Sequence edits in a nanobody designed against profilin-1

The target is profilin-1 (pfn-1) from Caenorhabditis elegans.

Target sequence: MSGWNAYIDTMTAAAPSIKRCAIVGAADGSVWARTEADNVFKASEEELKTFVALFNDVTQVPAKGADIEGVHYVVPRTEESLIFGKKENTGFFAVKTKSAVLIAVYEGPNEVAAQVRKAVESMQTYLNNAGY

Starting nanobody, numbered sequentially: QVQLQESGGGLVQPGGSLRLSCAASGFTFDDYYMYWVRQAPEKGLEWVSTISSSGSYTYYKDSVKGRFTVSRDNAKNTLYLQMNSLKPEDAAQYYCAADIYESGFTDYRGQGTQVTVSS

The two are predicted to dock like this:
Amino acid sequence: MSGWNAYIDTMTAAAPSIKRCAIVGAADGSVWARTEADNVFKASEEELKTFVALFNDVTQVPAKGADIEGVHYVVPRTEESLIFGKKENTGFFAVKTKSAVLIAVYEGPNEVAAQVRKAVESMQTYLNNAGY
Amino acid sequence: QVQLQESGGGLVQPGGSLRLSCAASGFTFDDYYMYWVRQAPEKGLEWVSTISSSGSYTYYKDSVKGRFTVSRDNAKNTLYLQMNSLKPEDAAQYYCAADIYESGFTDYRGQGTQVTVSS
């Protein structure tokens, strides 16, 4: 099956420290797939629309921080297609593809963050190569 | 090699003040966000404060807002934490930290400095 849920499963398998994640449309924040059940990704449609718009100018994001699932994160650094947020012992990585934004929320120390980043960047590369 | 050295801890009474310092070397200090974290006996590490690379943005754990002030002097490669109105729950080993590695976030911490608040 080529459903978007398979990509959610791939990312969570590659980095088990991912607690919640989603694939959302880059233009409007519409949810294409997300973690469900005990680990449901709970972000409102309005919050996601605001969040994906941050990629229109990532240089502005460190000054404001970012909100996901009603949680405010500091954003210490960005790259052209990547936003990293931190709050206490949790964080997120978000990466943009041609058509989508991949969001992964994790818990754990900084060594865990490297695994999460690698998982989302690998999927970013895959989706870009597939035209998404 | 990266080195972080904390100092300025000590014993204070509740309501007292301390100023912690963190001397940094071995990396380009003004390129990185810096953090204060603390660890009380038999507890995990707890985030306390963050300061942006320029010092323009500061962030605090809710329980220390209004009492603690983080600052940095990039010319001296030094991070500071001014702690006022200290409470017994603030007693901990305090560490400064930086996320230096580009391939992942692995923080460096010094050996820490002990803050003890008599109860």

All structures and changes in binding described here are computed predictions, not measurements.

The first trial makes Y33W/F105W, enlarging aromatic residues in the binder's CDR1 and CDR3 loops. Their original contacts are unknown because the starting design cannot be placed reliably on the target. Predicted binding is stronger, and this variant becomes the template, the best design so far and the basis for further edits. Its placement is still uncertain, so contacts cannot explain the gain.

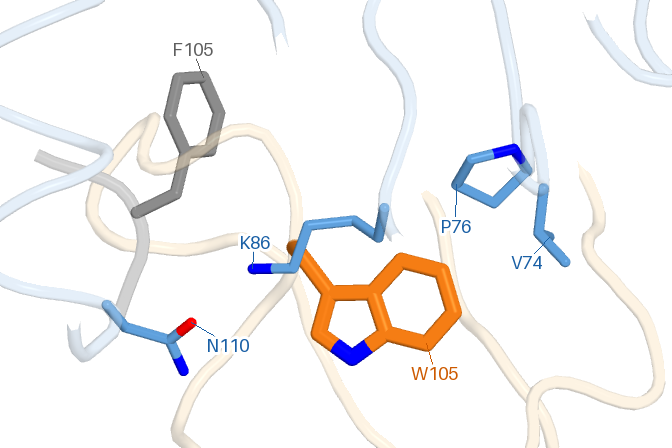
F105W near target V74, P76, K86 and N110, with the old binder laid onto the new pose, the old side chain gray, the new one orange and target residues blue. Here and below, any dashes link polar atoms that lie close in one sampled model; some don't hold up in repeat predictions, and the text doesn't count them.

Trial 2, W33Y/W105F/T106A, reverts both tryptophans and shortens a CDR3 threonine, none of which has assignable contacts. It comes out behind in the prediction, and the template stands. Again no dependable pose emerges, and the effect of alanine cannot be separated from that of the reversions.

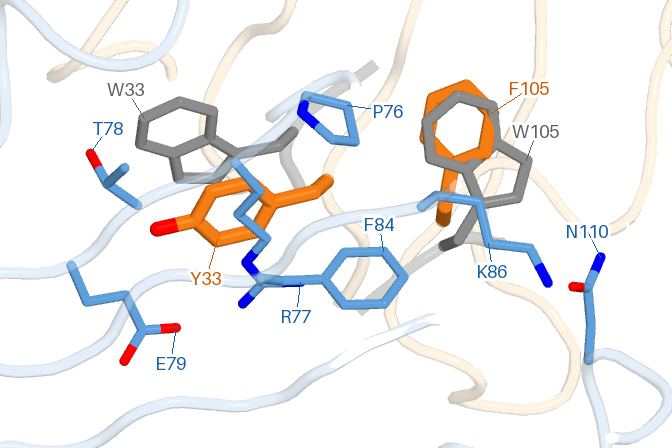
W33Y and W105F with target P76, R77, F84, K86 and N110.

Trial 3, W105F/T106P, changes the same two CDR3 residues, still without known partners, while keeping W33. Predicted binding is much stronger, and both edits enter the template. A defined pose appears, with binder F105 against target P76, F84, G85, K86, F93 and A113. Binder P106 has no persistent contact. Since proline restricts the backbone, it may hold the loop in a suitable shape, although neither edit is tested alone.

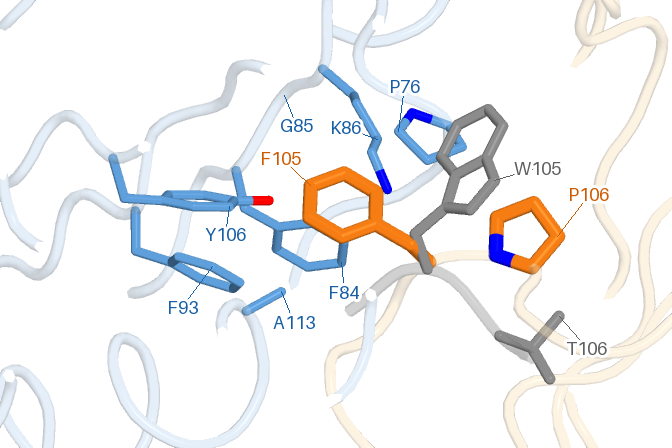
W105F/T106P with target P76, F84, K86, F93 and A113.

Trial 4 makes S103V/W105F's neighbouring site the subject of a paired change, entered as S103V/F105W. In CDR3, S103 lies against target A113 and A114 and forms a backbone hydrogen bond to R117, all on a helix, while F105 occupies the patch just described. The pair is expected to enhance affinity and is carried forward. V103 meets target F93, N110, A113 and A114, a largely nonpolar surface that plausibly suits valine better than serine. W105 rests on target V74, P76 and K86, with a backbone hydrogen bond to N110. Binder E102 now supplies the backbone bond to R117, and binder D107 gains a hydrogen bond to N110, so the benefit may involve the whole loop.

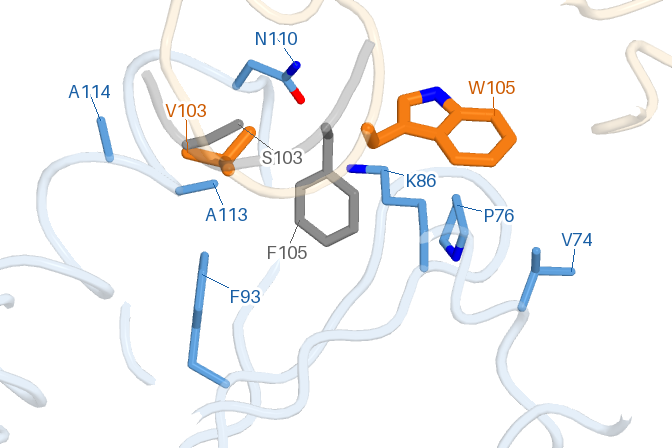
S103V/F105W with target V74, P76, K86, F93, N110, A113 and A114.

Trial 5, W33H/V103S/W105F, undoes those two edits and replaces the CDR1 tryptophan that lies against target R77. It falls far behind in the prediction and is set aside. The binder adopts a different pose: H33 grazes target G3, S103 has no lasting partner, and F105 meets target W4, Y7, A130 and Y132. Only H33 distinguishes this sequence from that of trial 3, suggesting that the broad tryptophan ring helps hold the binder at the R77 site.

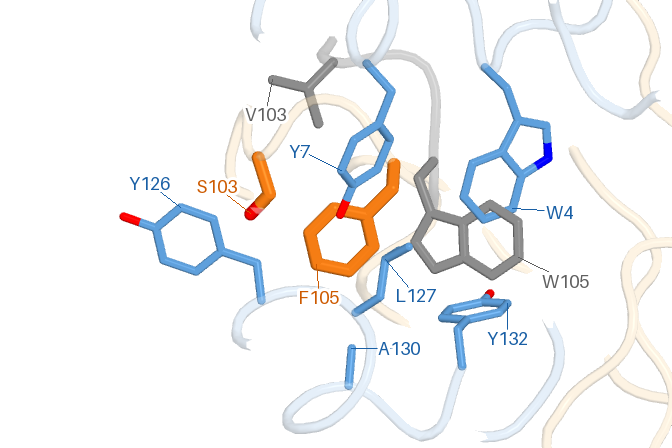
V103S and W105F near target W4, Y7, A130 and Y132, with the old binder laid onto the new pose.

Trial 6 introduces A91T/V103I. Framework A91 has no regular contact with the target, whereas V103 touches target F93, N110, A113 and A114. Predicted binding is much weaker, and the template is retained. I103 keeps only N110 and A114, binder Y101 loses its packing against N110 and E111, and binder E102 loses its bond to R117. Isoleucine may be too bulky here and displace the loop, though a contribution from A91T cannot be excluded.

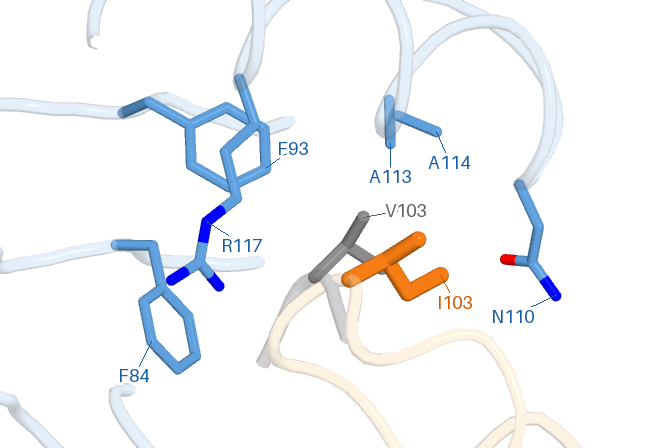
V103I with target F93, N110, A113, A114 and R117.

In trial 7, Y101H replaces the CDR3 tyrosine that rests on target N110 and E111. Predicted binding is essentially unchanged, so the template keeps tyrosine. Histidine covers the same residues, which suggests that a smaller ring suffices. The hydrogen bond from binder D107 to N110 disappears without evident cost.

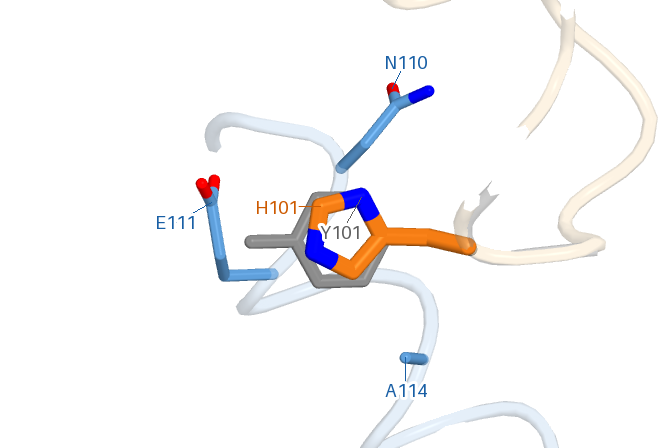
Y101H with target N110, E111 and A114.

Trial 8, D99E, lengthens the CDR3 acid that forms a salt bridge with target R77. The variant comes out level in the prediction and is not adopted. Glutamate preserves the bridge, so either acid appears able to reach the arginine. A backbone hydrogen bond to target N110 passes from binder W105 to P106.

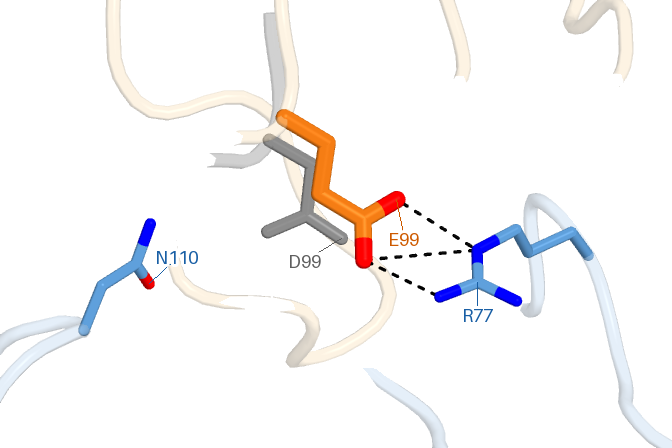
D99E with target R77 and N110.

Trial 9, D107N, removes the charge from a CDR3 residue that touches and hydrogen-bonds to target N110. The edit is expected to reduce affinity sharply and is dropped. The complex can no longer be modelled with confidence. Loss of the hydrogen bond alone is an unlikely cause, since trial 7 tolerates it and asparagine can also form such bonds. The carboxylate may instead support the loop's conformation, but the contacts do not settle this.

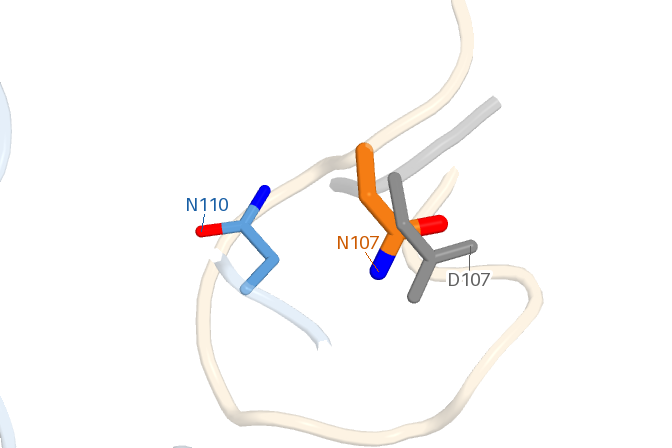
D107N with target N110.

Trial 10, D99E/E102D, lengthens the acid paired with target R77 and shortens the CDR3 acid that makes a backbone bond to target R117. It comes out ahead in the prediction and becomes the template. Both interactions persist, and binder P106 gains a backbone hydrogen bond to target N110 while W105 keeps its own. Because D99E alone is neutral, the gain seems to require E102D, by itself or together with E99, perhaps through a better seating of the loop.

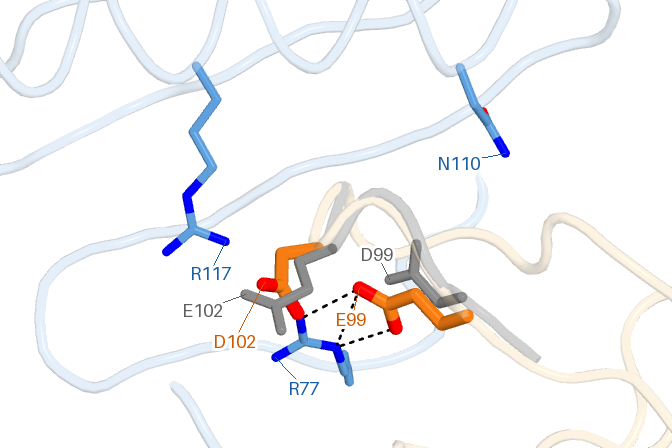
D99E/E102D with target R77, N110 and R117.

In trial 11, W33E puts an acid in place of the ring lying against target R77. Predicted binding is far weaker, and W33 stays. No reliable pose remains to inspect. Although glutamate could in principle pair with arginine, binder E99 already does so, and the results with tyrosine, histidine and glutamate are all consistent with a preference for a large aromatic face at position 33.

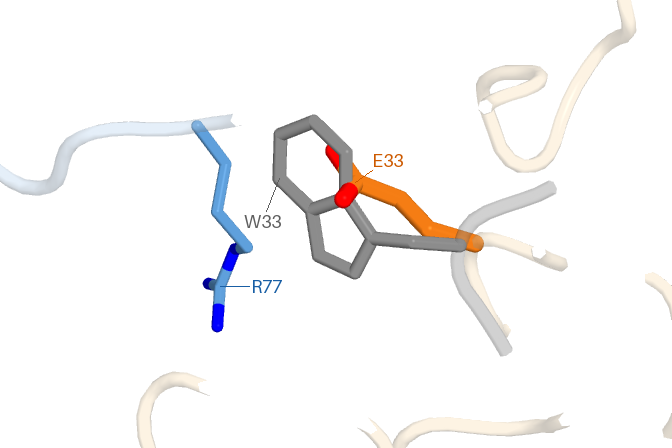
W33E with target R77.

Trial 12 makes Y57R/Y101H. Y57 in CDR2 has no consistent partner, while Y101 lies against target N110 and E111 and, in this template, hydrogen-bonds to E111. Expected affinity is about the same, and neither edit is kept. R57 only brushes target T59, probably too lightly to matter. H101 retains the packing without the hydrogen bond, and binder W105 picks up contact with target V74.

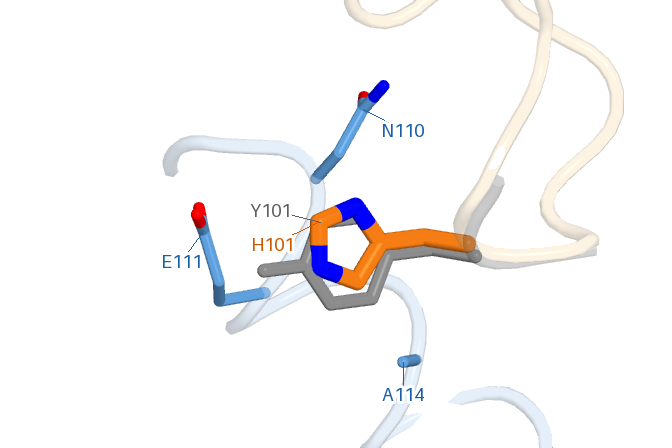
Y101H beside target N110, E111 and A114.

Trial 13, S52D/I100E/Y101H, combines the same ring replacement with acids at CDR2 S52 and CDR3 I100, neither of which steadily touches the target. The prediction puts it level with the template, which stays in place. H101 again meets target N110 and E111, and binder Y35 gains a hydrogen bond to target R77. The new acids find no stable partners, which may explain why they are tolerated.

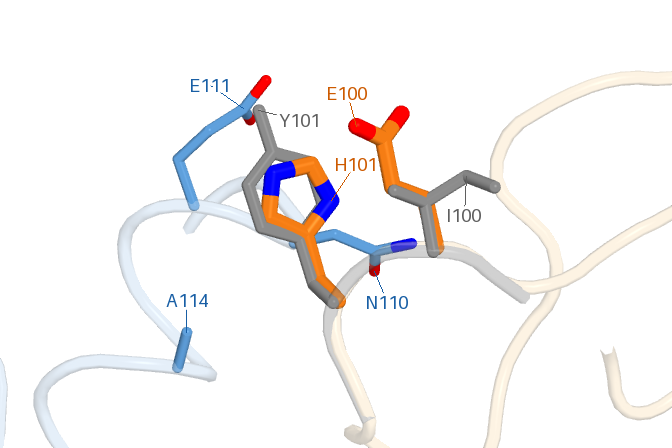
I100E and Y101H with target N110, E111 and A114.

Trial 14, I100E/Y101H, leaves S52 alone and changes the noncontacting isoleucine and the tyrosine beside target N110 and E111. Predicted binding hardly moves, and the template is unchanged. E100 remains unengaged, H101 keeps the ring's packing, binder Y35 bonds to target R77, and binder W105 touches target V74. Added contacts evidently need not bring a predicted gain.

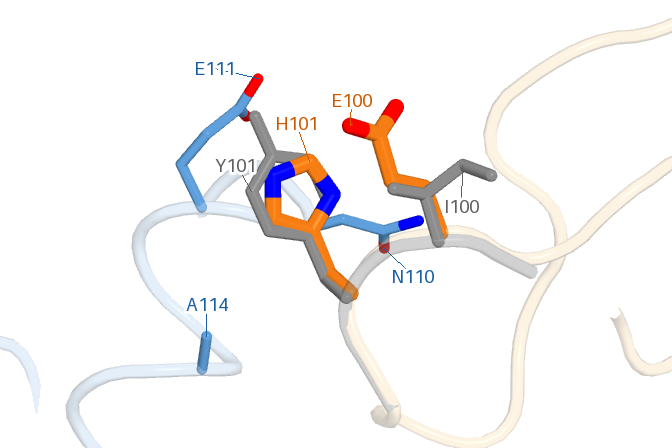
I100E/Y101H beside target N110, E111 and A114.

Trial 15 applies Y101H alone, removing the hydroxyl-bearing ring that packs against target N110 and E111 and bonds to the latter. Affinity is expected to stay much the same, so tyrosine remains. Histidine preserves the packing, and binder W105 again reaches target V74. The hydrogen bond to E111 thus appears dispensable, or its loss is offset.

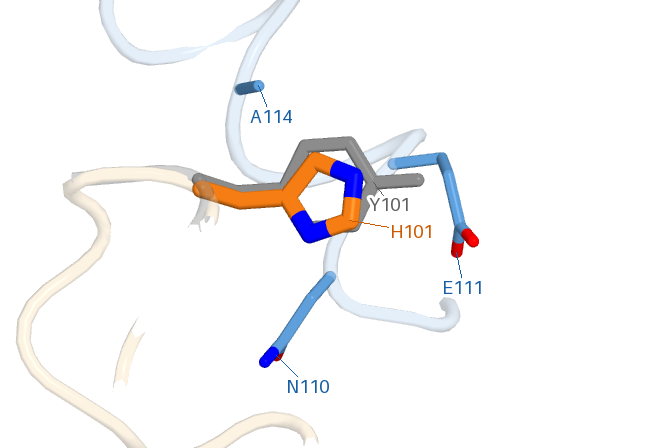
Y101H near target N110, E111 and A114.

The best design overall is that of trial 10, which carries Y33W/D99E/E102D/S103V/F105W/T106P. Its predicted binding is much stronger than that of the starting nanobody, and its interface is modelled with confidence.

Final sequence: QVQLQESGGGLVQPGGSLRLSCAASGFTFDDYWMYWVRQAPEKGLEWVSTISSSGSYTYYKDSVKGRFTVSRDNAKNTLYLQMNSLKPEDAAQYYCAAEIYDVGWPDYRGQGTQVTVSS

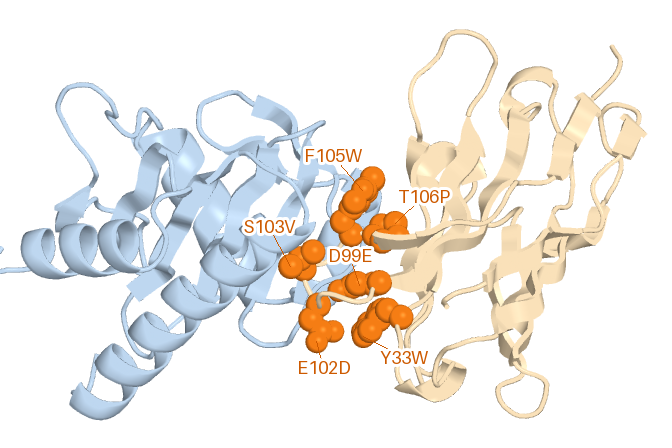
The whole final complex, with the target pale blue, the binder pale orange and the side chains that differ from the start as orange spheres.

The predictions favor a binder that engages both the target loop around P76 and R77 and the helix bearing N110 to R117. At R77 they favor tryptophan at binder position 33 and an acid at 99. Binder Y35, W47, T50 and Y59 extend the packing around this loop, and binder D62 forms a salt bridge with target K64, although these positions are untested. In CDR3 the preferred combination is aspartate at 102, a compact nonpolar valine at 103 against target F93, A113 and A114, an aromatic residue at 105 against target P76 and K86, proline at 106 and aspartate at 107 beside target N110. Binder position 101 accepts tyrosine or histidine, and the charges tried at 52, 57 and 100 bring no evident benefit. The changes to avoid, on these predictions, are histidine or glutamate at 33, neutral asparagine at 107 and, less certainly, a side chain bulkier than valine at 103.